Mutating a minibinder against a CatB-related O-acetyltransferase

The target is a CatB-related O-acetyltransferase from Enterobacterales.

Target sequence: MTIGRYCSIAKNVKIMGSQHPTNWFTTSPIVYRDEFSIKEIAGISLTEGMYFNETLPAPKIGHDVWIGEGAILKGGIVVSDGAIIAANAVVTKDVPPYAVVAGVPARVIKYRFEPQIIRALVASSWWDYDFASLPKISDINLFLEEFNSGVSSGYINKAAIKMINISDVISSLK

Starting binder sequence: MDLGKLKDEVQETYDLIQEVKNSKSKKEKKKNLKKLIKFVEKNGLPDTNIVVDKYGILLEINYPKLQ

In silico complex, binder last:
């Protein structure tokens, strides 16, 4: 699972990491989990020939995503860059860039910006640039103008980043 | 799993690592290392890759075992 840059994730945000078959004669894991296999039934394992992948992949969370308290994310979804997930939303589908989603099931209730601004922000990849050199401007049009000018002129440059494995670093300090 | 709590625990672990590295004496380093180990033991932190900038700001978290 990945969580991108500049994300804000509230407490009690949960992942739905499992699923059940909905188009089989039963939803019960008794027919597909090995701990329920009983060879005495019909001389075969109950799980033989009936496989179901109950594990959903982890969600992928983009850059500049805000997730409100108590939200639930289905596994396997993509939460795109700049998205906002309202508190207590149940998100079962991919969230478009810069969309605000709310409810149970969650739906797009608005976008943060006009479509042209969203396209410009996605294309900018501004989260890849050195934080100290980013324009500190609250007006989004002025931000994009200064950002694009600064990148064009070489005044704003890609961030110098370091990838760190937490377990390896802790081991090296012991 | 509480994703916000997990993200906060990764950030705190990184901050504690920086405190160990930035310690000004052997005594301070030993104290800070004990704090770090105690925090990690208490929270059972998953194996995690992080991306930081040159200012030490946490930019990105990758949980390879949660794929």

All structures and binding effects here are model predictions, not experimental findings.

1. The first step is Pro46Gly + Asn49Asp. The binder's loop residue Pro46 has no steady contact, while Asn49, on strand 1, rests on target Met163 and hydrogen-bonds to Asn165. Introducing the pair greatly raises predicted affinity, and this becomes the baseline. Asp49 keeps both contacts, and Gly46 adds hydrogen bonds from its backbone to target Ser167. Replacing proline frees a backbone NH and loosens the loop, a plausible cause, though neither mutation is tested alone.

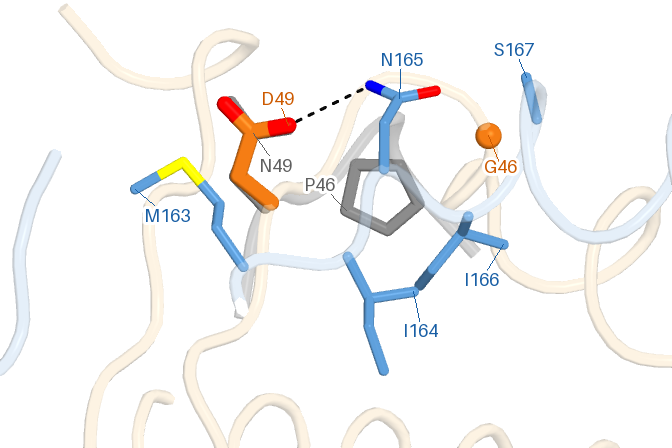
Pro46Gly + Asn49Asp beside target Met163 to Ser167, with old side chains gray, new ones orange and target residues blue. Here and below, any dashes link polar atoms that lie close in one sampled model; the text follows the consensus of the predictions, so the two can differ.

2. Next is Thr48Lys + Tyr55Lys + Glu60Arg + Leu66Gln. On the target, Thr48 holds Ile166, Tyr55 touches Asp130 and Ala132, Glu60 forms a salt bridge with Arg5, and Leu66 lies against Met1, Ile15 and Ala58. The variant's predicted affinity drops sharply. Lys55 only grazes target Asp130, the other three lose steady contact, and strand 2 loses its backbone bonds to target Met1 and Ile3. Charge repulsion from Arg5 and lost hydrophobic packing could both contribute.

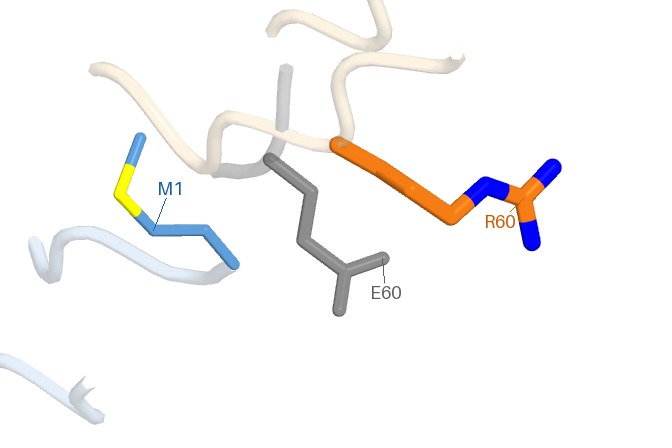
Glu60Arg with target Met1, the old binder superposed on the new pose.

3. Leu3Phe alters a helix 1 residue that sits among target Met1, Val13 and Ile15 and shares a backbone hydrogen bond with Val13. The variant behaves as a much poorer binder in the model. The ring keeps those contacts and also reaches target Ile9, Pro59, Ile61 and Leu73, but binder Lys7 stops packing on target Cys7 and Ile9. The extra bulk may unseat the helix despite the added contacts.

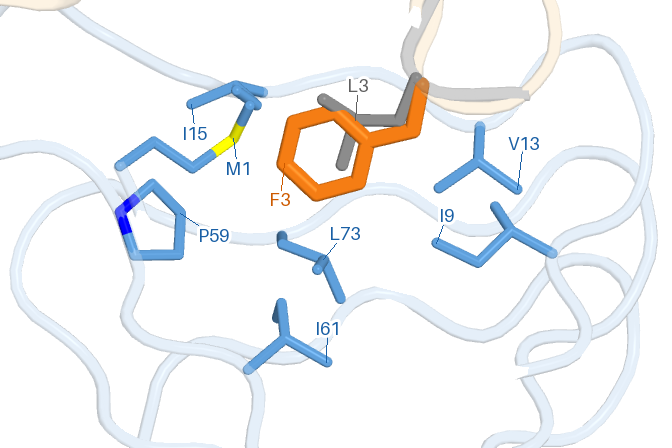
Leu3Phe among target Met1, Ile9, Val13, Ile15, Pro59, Ile61 and Leu73.

4. Asn62His changes a strand 2 residue lying against target Thr2. Following this mutation, predicted binding is enhanced, and His62 joins the baseline. It still rests on Thr2, while binder Val52 and Lys54 gain packing on target Ile164 and Ala160; Tyr14 loses packing and Leu59 a backbone bond. The flat imidazole may suit the strand surface better, but the contacts offer no clear explanation.

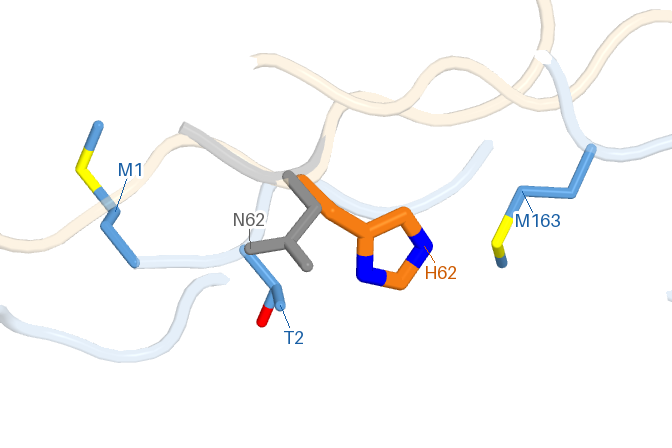
Asn62His near target Met1, Thr2 and Met163.

5. Leu3Glu returns to the leucine nestled among target Met1, Val13 and Ile15. Its predicted standing is far below the baseline. Glutamate touches the same residues but loses the backbone bond to Val13. Burying a carboxylate here is probably costly, and together with the phenylalanine result this suggests that the pocket selects for both size and hydrophobicity.

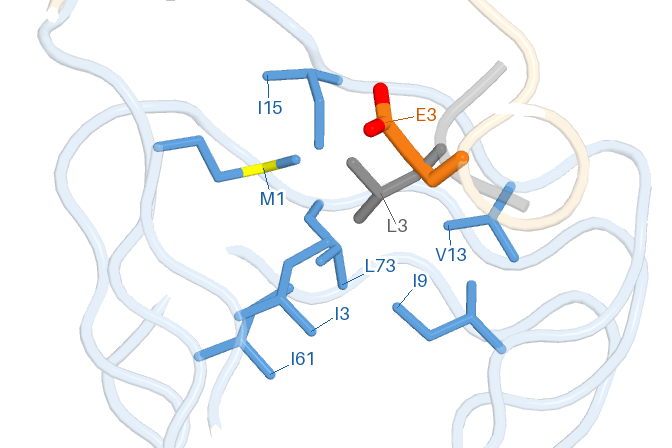
Leu3Glu among target Met1, Ile3, Ile9, Val13, Ile15, Ile61 and Leu73.

6. In Tyr14Met + Leu45Val + Asp49Thr + Val52Thr, the first two residues only brush target Ile164 and Ile166, respectively. Asp49 contacts target Met163 and Asn165, and Val52 pairs with the Lys162 backbone and leans on Ile164. Introducing the set greatly lowers predicted affinity. Thr49 loses the hydrogen bond to Asn165, and Thr52 keeps the backbone pairing but not the packing. These strand 1 changes are plausible causes, though their shares cannot be separated.

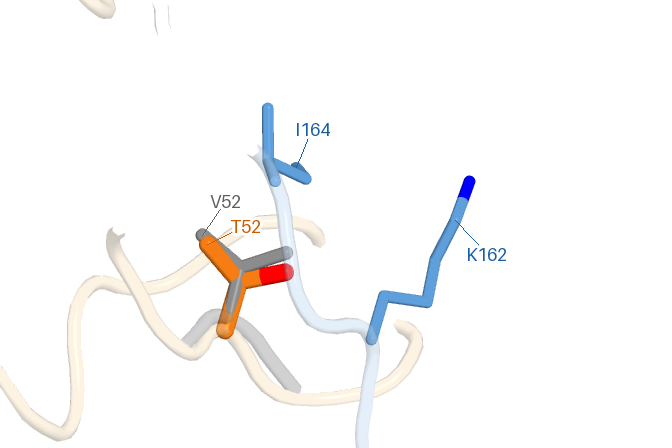
Val52Thr beside target Lys162 and Ile164.

7. Val40Trp replaces a helix 2 residue that meets Ile166 and Ile170 of the target's C-terminal helix. The variant's computed affinity falls steeply. Tryptophan lies on Ser167 and Ile170 instead, while binder Ile37 shifts from target Ile170 to Lys174 and binder Lys29 loses its hydrogen bond to the target Leu173 backbone. The indole seems too large for this helix-to-helix fit.

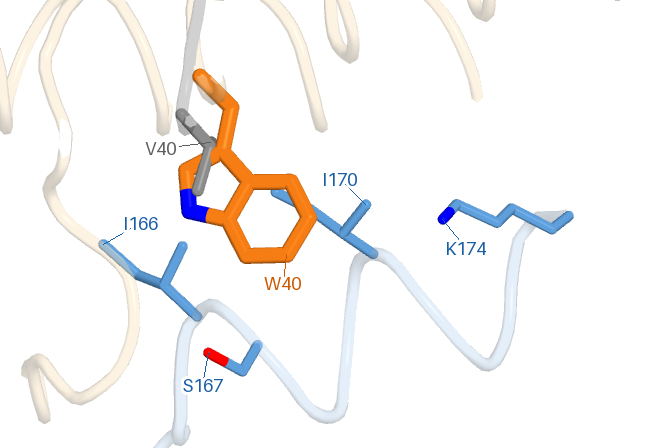
Val40Trp against target Ile166, Ser167, Ile170 and Lys174.

8. Now comes Gly46Tyr + Asp53Asn + Glu60Leu + His62Phe. On the target, Gly46 bonds to Ser167, Asp53 skims Ala160 and Ile161, Glu60 pairs with Arg5, and His62 rests on Thr2. The variant is modelled as a severely compromised binder. Tyr46 packs against target Ser167 and Ile170 but keeps only the backbone-to-backbone bond. Leu60 cannot form the salt bridge, Phe62 makes only glancing contact, and binder Lys54 releases target Ala160. The new hydrophobic surface apparently fails to repay these losses.

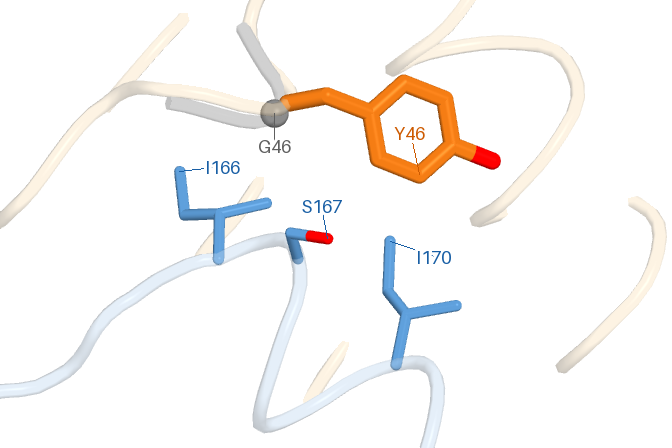
Gly46Tyr beside target Ile166, Ser167 and Ile170.

9. Ile17Pro falls within helix 1, where the isoleucine contacts target Val169. Following this mutation, predicted binding is greatly reduced. The model cannot place the binder with confidence, so new contacts cannot be read. Proline lacks the NH needed for helical hydrogen bonding and probably disrupts the helix itself.

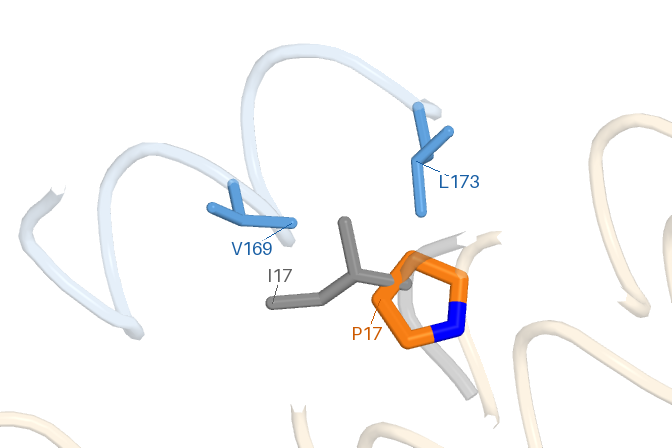
Ile17Pro with target Val169 and Leu173.

10. Met1Leu + Gly4Asp + Lys21Arg + Ile37Leu alters two N-terminal binder residues that make only light contact, plus Lys21 on target Leu173 and Ile37 on target Ile170. The set is predicted to underperform the baseline by a wide margin. Asp4 gains contacts with target Ala10, Lys11 and Asn12, and Leu37 adds Lys174. However, Arg21 only grazes Leu173, and binder Lys54 and Tyr55 lose contacts with target Ala160 and Asp130. These mixed changes point to no single cause.

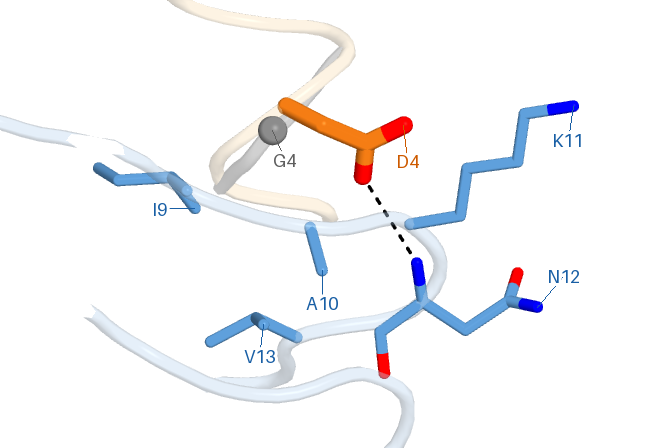
Gly4Asp beside target Ile9 to Val13.

11. Leu45Ile swaps isomers at a loop position that just brushes target Ile166. Introducing it lowers predicted affinity. The light contact persists, while binder Val51 gains packing on target Met163 and Val52 loses it on Ile164. The contacts explain little; branching close to the backbone may suit this loop poorly.

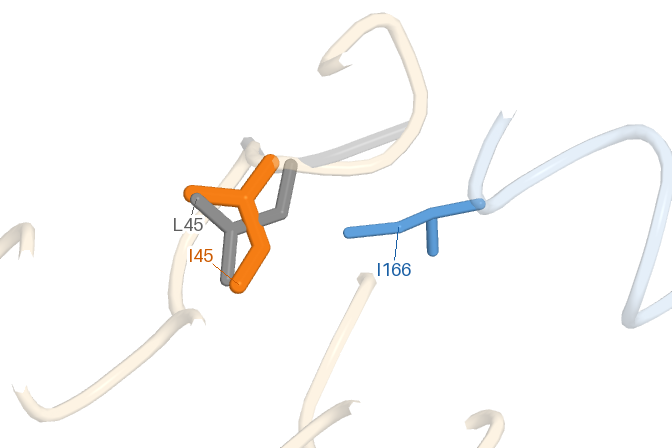
Leu45Ile near target Ile166.

12. The next step is Ile37Met + Tyr55Phe + Glu60Asp + Pro64Glu. On the target, Ile37 touches Ile170, Tyr55 contacts Asp130 and Ala132, and Glu60 pairs with Arg5; Pro64 has no steady partner. The variant's expected affinity decreases greatly. Met37 adds target Lys174, and Asp60 keeps the salt bridge while bonding to the Arg5 backbone. Phe55, lacking the hydroxyl, loses Asp130. That loss or a less rigid loop without Pro64 may matter, but the salt bridge alone evidently does not protect the design.

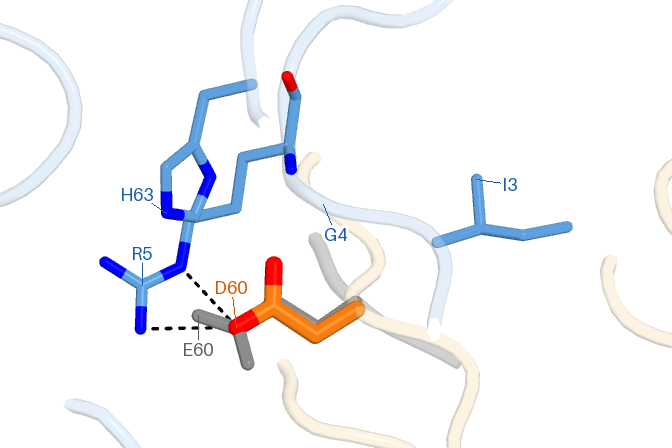
Glu60Asp beside target Ile3, Gly4, Arg5 and His63.

13. Asp2Asn + Leu3Ile + Ile50Ser + Leu66Gln involves four interface residues. On the target, Asp2 bonds to the Asn12 backbone, Leu3 occupies the pocket by Val13, Ile50 pairs with and packs against Ile164, and Leu66 covers Met1, Ile15 and Ala58. The variant behaves as a far weaker binder in the prediction, and no reliable pose emerges. Making two hydrophobic contacts polar while reshaping a third probably removes too much support.

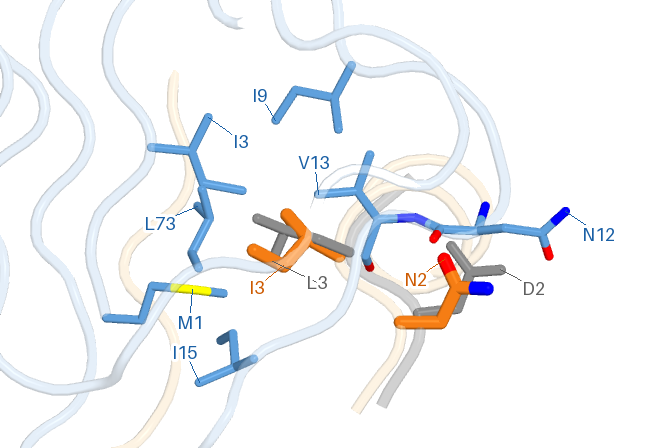
Asp2Asn + Leu3Ile with target Met1, Ile3, Ile9, Asn12, Val13, Ile15 and Leu73.

14. In Leu36Trp + Glu60Val, Leu36 of helix 2 rests on target Ile170, and Glu60 contacts Gly4 and Arg5. Following these mutations, modelled binding is sharply reduced. Trp36 spreads over target Val169, Ile170 and Leu173, but binder Lys21, Lys29 and Leu33 lose contacts at the end of that helix. Val60 bonds to the target Ile3 backbone and forfeits the salt bridge. Crowding, as suspected for Trp40, and the lost charge pair may both contribute.

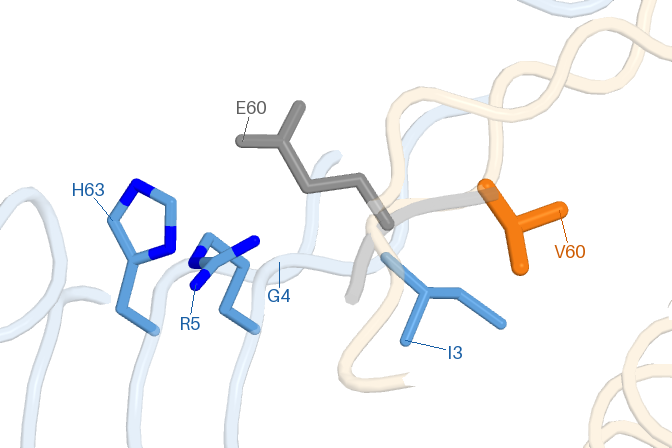
Glu60Val beside target Ile3, Gly4, Arg5 and His63.

15. In Leu6Phe + Thr13Ala + Asp47Glu + Ile57Asn, Leu6 of helix 1 only grazes target Met1, Thr13 packs on target Ile166, Asp47 skims Asn165 and Ser167, and Ile57 has no steady contact. The set is predicted to outperform the baseline and is kept. Phe6 settles on target Met1 and Ile3, and binder Lys7 also reaches Ile3. The other three substitutions make little or no contact. Phe6 may fill spare room, though it is not tested alone. The gain comes despite binder Tyr55 losing target Asp130, so that contact appears dispensable.

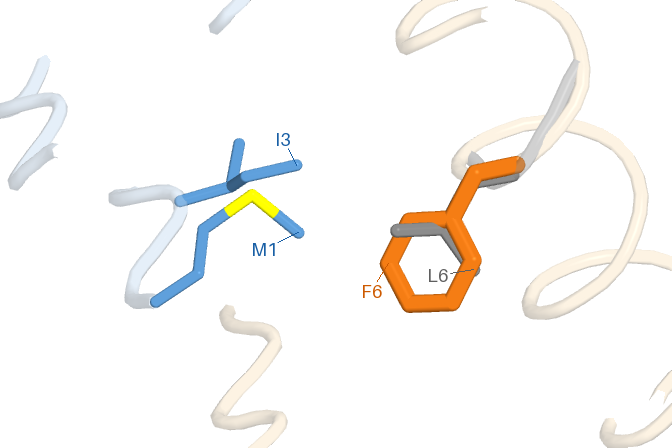
Leu6Phe against target Met1 and Ile3.

The best design carries Leu6Phe + Thr13Ala + Pro46Gly + Asp47Glu + Asn49Asp + Ile57Asn + Asn62His. It is predicted to bind far better than the starting binder, with a confidently modelled interface.

Final binder sequence: MDLGKFKDEVQEAYDLIQEVKNSKSKKEKKKNLKKLIKFVEKNGLGETDIVVDKYGNLLEIHYPKLQ

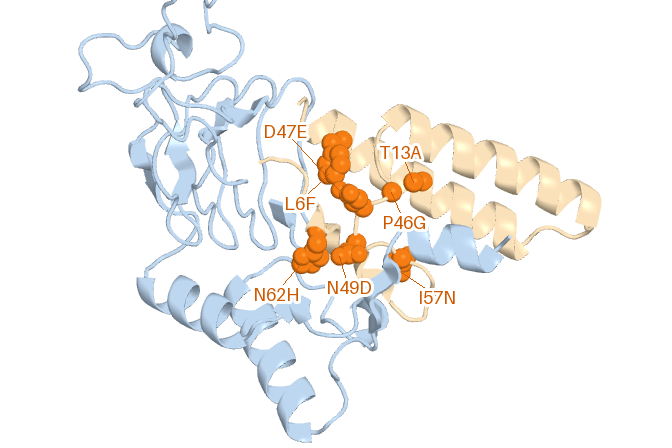
The whole final complex, with the target pale blue, the binder pale orange and side chains that differ from the start as orange spheres.

The predictions favor a binder that pairs backbones with both ends of this target. Binder Ile61 and Tyr63 pair with target Ile3 and Met1, while Gly46, Thr48, Ile50, Val52 and Lys54 follow target Ala160 to Ser167. Along these stretches, the preferred binder has glycine at 46, aspartate at 49 facing target Asn165, hydrophobic residues at 50 to 52, and histidine at 62 over target Thr2. Glu60 complements target Arg5, although it is only ever changed in combination.

Around the target's N-terminal hydrophobic patch, the model favors leucine at binder position 3 and accommodates phenylalanine at 6, with Leu66 alongside. Against target Ile166, Val169, Ile170 and Leu173, it favors aliphatic side chains of moderate size at binder positions 17, 20, 33, 36, 37 and 40.

The predictions argue against a charge or an aromatic ring at position 3, proline in helix 1, isoleucine at 45 and tryptophan at 40. From combined mutations, they also caution against tryptophan at 36 and polar residues at 50, 52 or 66. Extra contacts at one position are a poor guide when neighboring residues lose theirs.